Tuning an antibody Fv against a BACON domain-containing protein

How does an antibody grip a surface that mixes oily, polar and charged groups? This site on a BACON domain-containing protein from Bacteroidota is mostly β-strand, with aliphatic side chains lying among histidines, acids and bases. A binder has to cover the nonpolar parts while compensating any polar group it strips of water.

Target sequence: MKTRKKKITSLFILTMISLAFTACSKDDGGSDNVPNASVHKMILKAETSGSTIHHILYGYDDEMTSVSGISETSWTSQEIVLPENASVANFTANAVGVNDASTLKLQIFIDGVLKKEEVGTGTILSVRTHHNLR

Starting Fv: VH: QITLKESGPTLVKPTQTLTLTCTFSGFSLDEEQYLDSWIRQPPGKALEWLALIAFEDLTKNNPSLKSRLTVTKDTSKNQVVLTMTNMDPVDTATYYCARRDAGTSFAYWGQGTLVTVSS VL: DIQMTQSPSSLSTSVGDRVTITCRASQGIREKLAWYQQKPGKAPKLLIYEASYLQSGVASRFSGSGSGTDFTFTISSLQPEDVATYFCQQDRNLPWTFGQGTKLEIK

Binder residues are marked HC (heavy chain) or LC (light chain), and numbering runs sequentially along each chain. Believable as they may seem, all structures and binding outcomes here are computed, not measured. Each mutant is made from, and compared with, the working design, meaning the best so far.

1. What does HC Q33F do? Prediction: The mutant is expected to be a stronger binder and becomes the working design. In CDR-H1, glutamine rests against target H55 alone, whereas phenylalanine also reaches I56, L57, T92 and N94. HC A102 gives up its packing on target L57 and T92, so the ring probably covers this strand surface more fully than the two old side chains do.

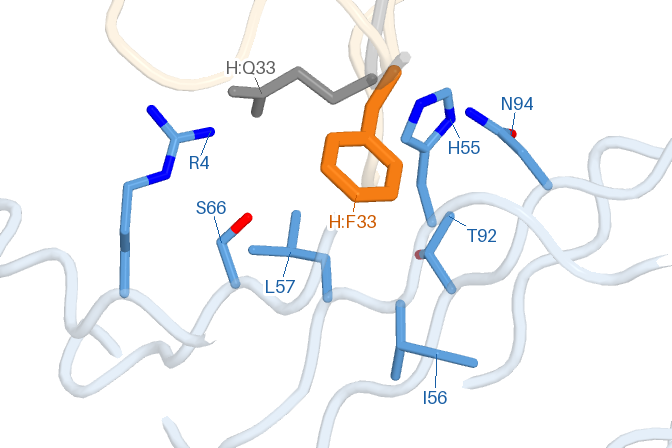
HC Q33F, with the old side chain gray, the new one orange, and target residues including H55, L57 and N94 blue. Only one of the repeated predictions is pictured each time, with dashes for its possible hydrogen bonds; the text follows the consensus of the predictions, so the two can differ.

2. How does HC L58I compare? Prediction: It binds more weakly in the model and is dropped. Leucine in CDR-H2 spans target V96 and I124, but isoleucine touches only I124, and HC F55 loses its own contact there. Branching nearer the backbone seems to fit this nonpolar patch less well.

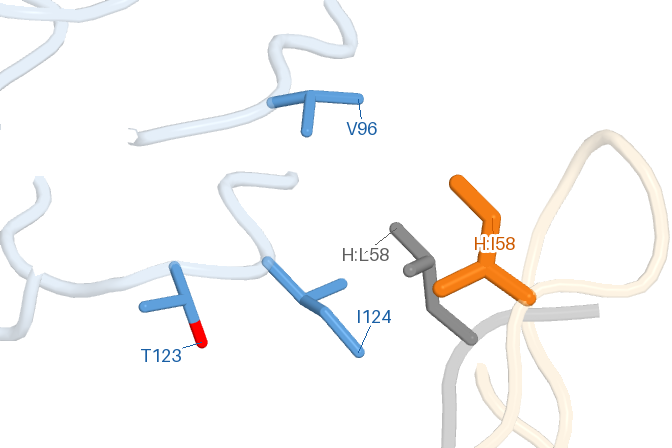
HC L58I beside target V96, T123 and I124.

3. What follows from HC F55L? Prediction: The mutant is far inferior by the score, so phenylalanine stays. Its ring lies against target H55, N94, A95 and I124. The leucine version cannot be placed reliably, leaving its contacts unknown, though the loss of a broad, flat packing surface is a plausible cause.

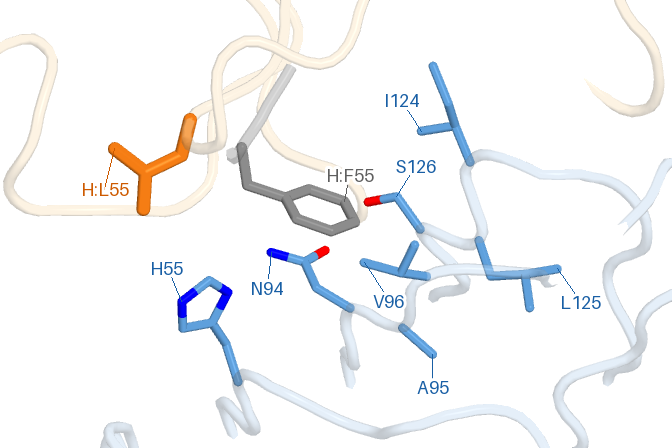
HC F55L overlaid on the working design's pose, near target H55, N94, A95 and I124.

4. What about HC E32F + LC K32Y? Prediction: The pair is expected to give a weaker binder and is set aside. HC F32 retains the contacts with target H55 and N94 and adds S68. LC Y32 hydrogen-bonds to target E118, giving up lysine's bond to the R128 backbone. The pose shifts, and CDR-H3 loses backbone hydrogen bonds to target T92 and H130. These losses may outweigh the gains, but neither substitution can be blamed alone.

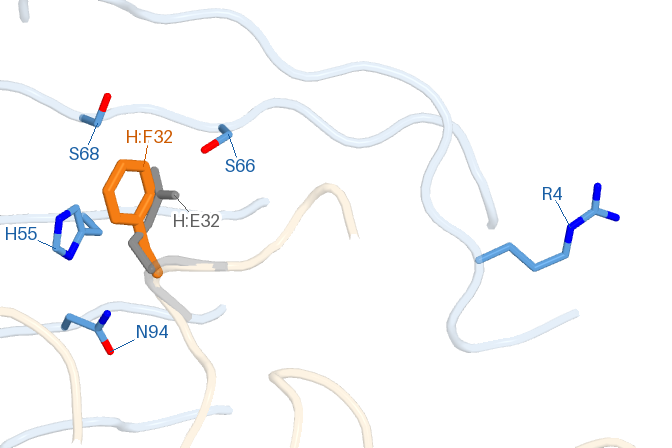
HC E32F with target H55, S68 and N94.

5. Does LC E50D change anything? Prediction: This mutant is predicted to bind more tightly, and the substitution is carried forward. The shorter CDR-L2 acid keeps the salt bridge to target R128 and the packing against H130, while adding a hydrogen bond to H130. Aspartate apparently holds its carboxylate where it can serve both partners.

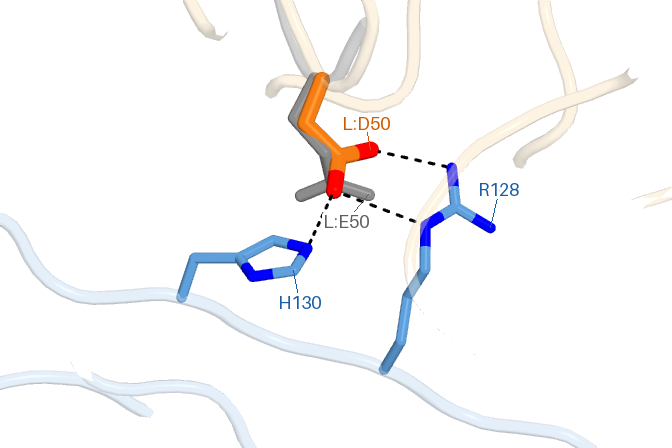
LC E50D next to target R128 and H130.

6. How does HC T59N fare? Prediction: By the score it is inferior, and threonine remains. Either side chain merely grazes target I124. HC F55 loses its contact with target H55, but the contacts at the substituted position do not explain the result.

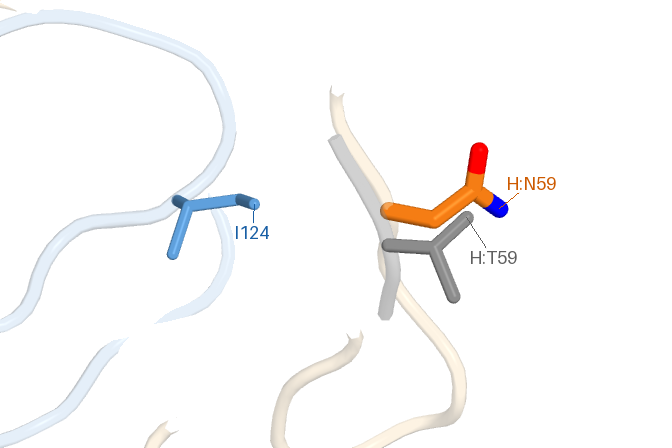
HC T59N and target I124.

7. What is the effect of LC R30Y + LC D91G? Prediction: Weaker binding is expected, so neither is kept. The salt bridges from LC R30 to target E118 and from LC D91 to target R128 vanish, and neither replacement makes a lasting contact. The pose moves, costing CDR-H3 its backbone bonds to target R128 and H130. Lost charge pairing is a likely reason.

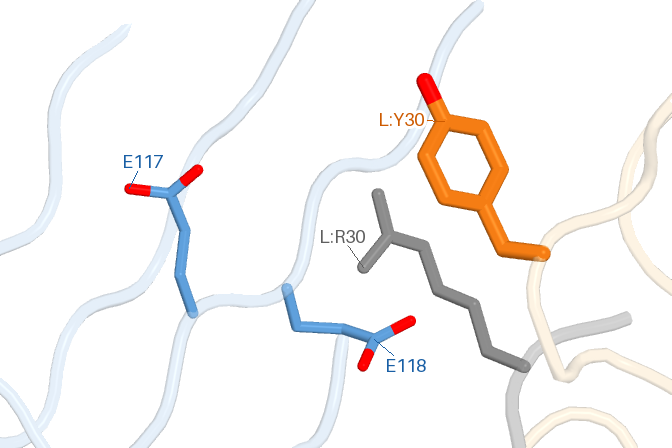
LC R30Y near target E117 and E118.

8. Where does HC E56L + HC G103Q lead? Prediction: The mutant is superior by the score, and both substitutions enter the working design. HC L56 still leans on target H54, without glutamate's hydrogen bond to it or its contact with V96. In CDR-H3, HC Q103 preserves the backbone bond to target H130 and adds packing that glycine lacks. The extra packing, the removal of an interface charge, or both could be responsible.

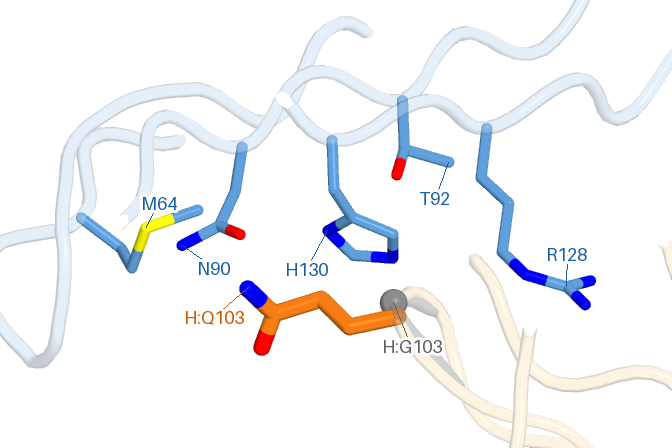
HC G103Q among target N90, T92, R128 and H130.

9. What happens with HC K60R + HC A102E? Prediction: The Fv is predicted to bind more weakly, and the pair is discarded. HC R60 keeps lysine's contacts with target T123 and I124 but loses the salt bridge to D100. HC E102 trades a backbone bond to target T92 for hydrogen bonds to H55 and N94 and packing on L57. Those gains may not repay the lost bridge or the cost of desolvating an acid, and the two effects cannot be separated.

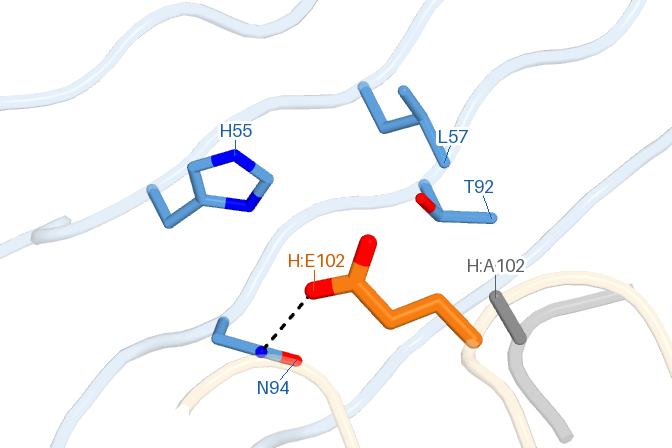
HC A102E with target H55, L57, T92 and N94.

10. And LC R30G? Prediction: Binding is expected to be about the same, and the working design keeps arginine. Glycine forfeits the salt bridge to target E118, but LC E31 also stops crowding that like charge, so the effects may cancel. This casts suspicion on LC D91G in mutant 7, although the tyrosine there could carry its own cost.

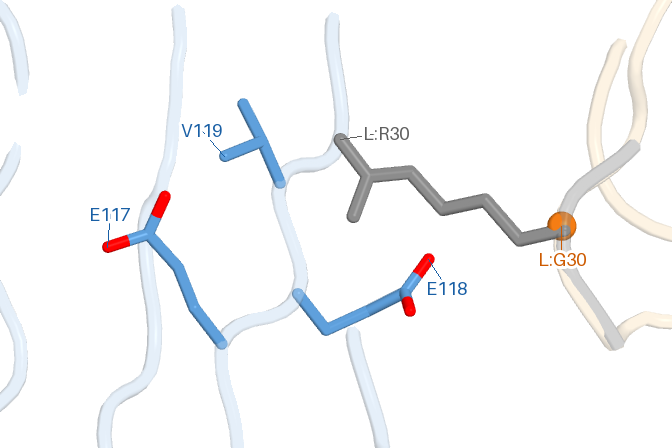
LC R30G beside target E117, E118 and V119.

11. What comes of LC L94Y? Prediction: It is roughly level by the score and is not adopted. Leucine in CDR-L3 has no persistent target contact, while tyrosine hydrogen-bonds to the backbone of target I124. Meanwhile HC K60 lets go of target T123 and I124, suggesting an even exchange.

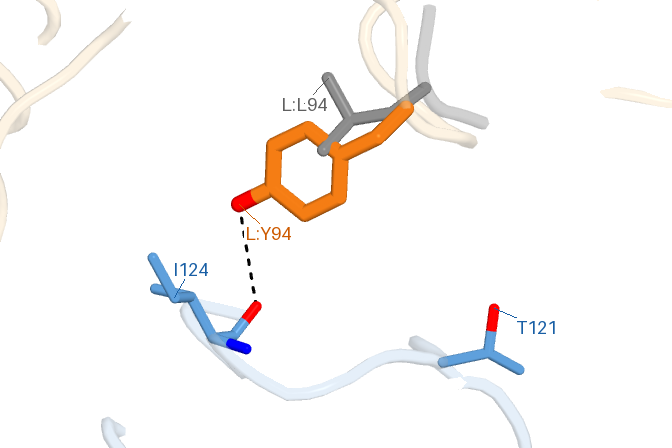
LC L94Y near target T121 and I124.

12. How does HC K60F + LC D50H turn out? Prediction: It is expected to be a much weaker binder and is rejected. The substitutions remove the charges that pair with target D100 and R128, and no dependable structure emerges. Losing both salt bridges could account for this, as could poorly accommodated rings.

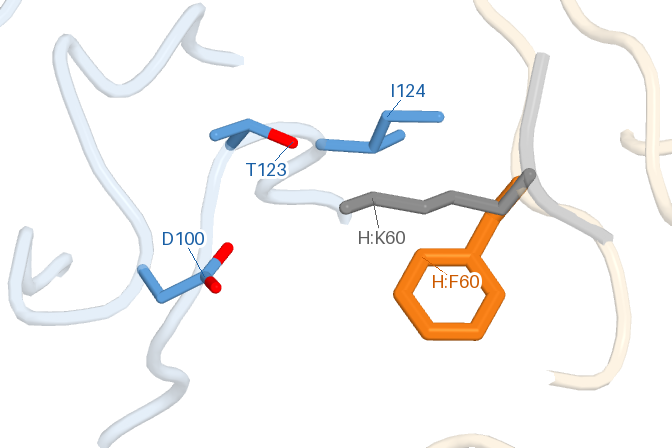
HC K60F overlaid on the working design's pose, with target D100, T123 and I124.

13. What does HC L35V do? Prediction: Computed binding is essentially unchanged, and leucine stays. Leucine sits against target S126, which the shorter valine only brushes. That contact with a small polar residue seems to contribute little.

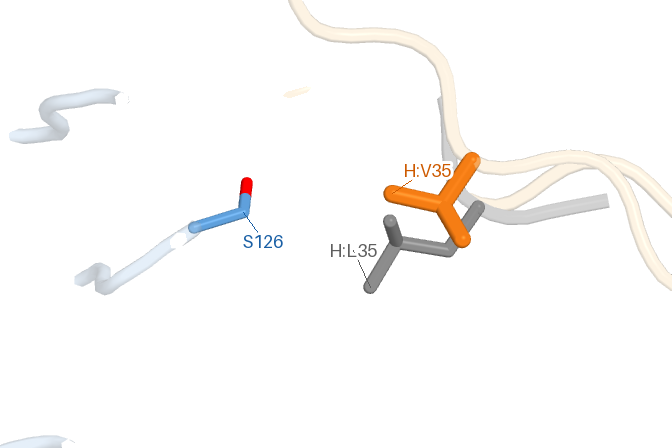
HC L35V and target S126.

14. How does HC F55L behave in the present working design? Prediction: It is predicted to bind more weakly and is again left out. This time leucine can be placed: it touches target H54 and V96 but misses the ring's contacts with H55, N94, A95 and I124. HC E32 also loses its backbone bond to target N94. Both tests suggest that leucine cannot cover the patch as the ring does.

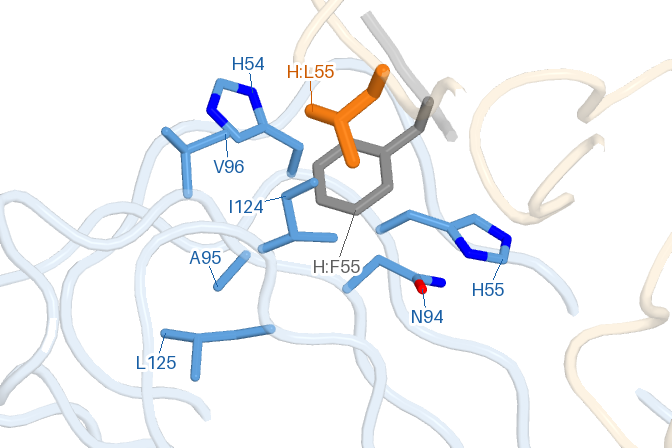
HC F55L among target H54, H55, N94, V96 and I124.

15. What about HC L56F? Prediction: The score puts it about even with the working design, which retains leucine. Phenylalanine extends the contact from target H54 to H55 and V96. The contacts do not explain why this wider coverage earns nothing.

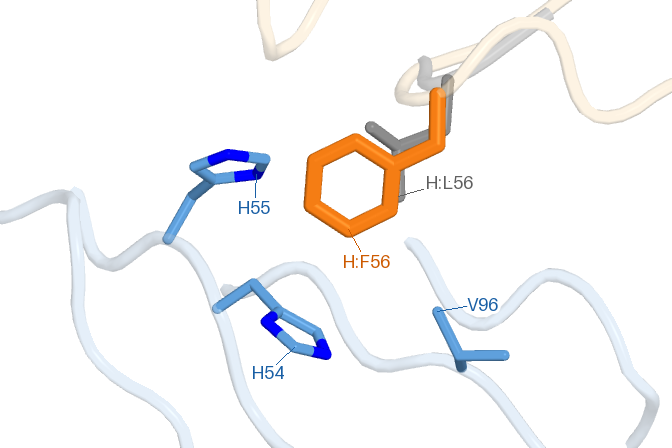
HC L56F beside target H54, H55 and V96.

The best design overall is mutant 8, carrying HC Q33F + HC E56L + HC G103Q + LC E50D. It is predicted to bind far more tightly than the start, and its interface is modelled with confidence.

Final Fv: VH: QITLKESGPTLVKPTQTLTLTCTFSGFSLDEEFYLDSWIRQPPGKALEWLALIAFLDLTKNNPSLKSRLTVTKDTSKNQVVLTMTNMDPVDTATYYCARRDAQTSFAYWGQGTLVTVSS VL: DIQMTQSPSSLSTSVGDRVTITCRASQGIREKLAWYQQKPGKAPKLLIYDASYLQSGVASRFSGSGSGTDFTFTISSLQPEDVATYFCQQDRNLPWTFGQGTKLEIK

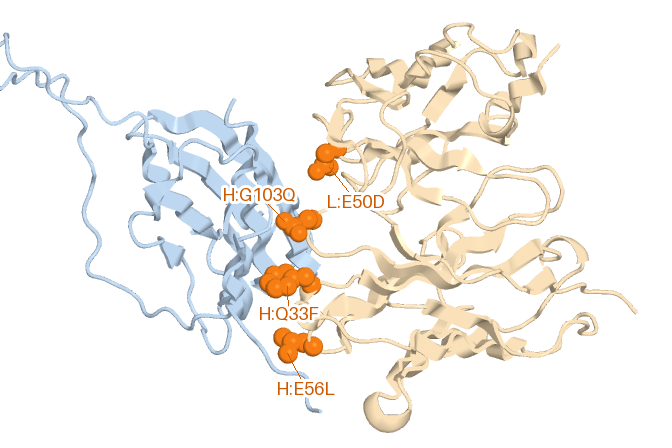
The whole final complex, with the target pale blue, the binder pale orange and side chains that differ from the start as orange spheres.

What does this target want from a binder? The predictions favor aromatic rings at HC 33 and HC 55 over the strands around target H55 and N94, with leucine at HC 58 spanning V96 and I124. They also favor well-placed charges: aspartate at LC 50 for target R128 and H130 and, judging only from paired substitutions, lysine at HC 60 for target D100 and aspartate at LC 91 for R128. HC L56 and HC Q103 are favored as a pair, while LC 30, LC 94, HC 35 and HC 56 tolerate some variation. The changes to avoid are those that remove the HC 55 ring, alter the branching at HC 58, put asparagine at HC 59, break the salt bridges to target D100 or R128, or pull the CDR-H3 backbone away from target T92, R128 and H130.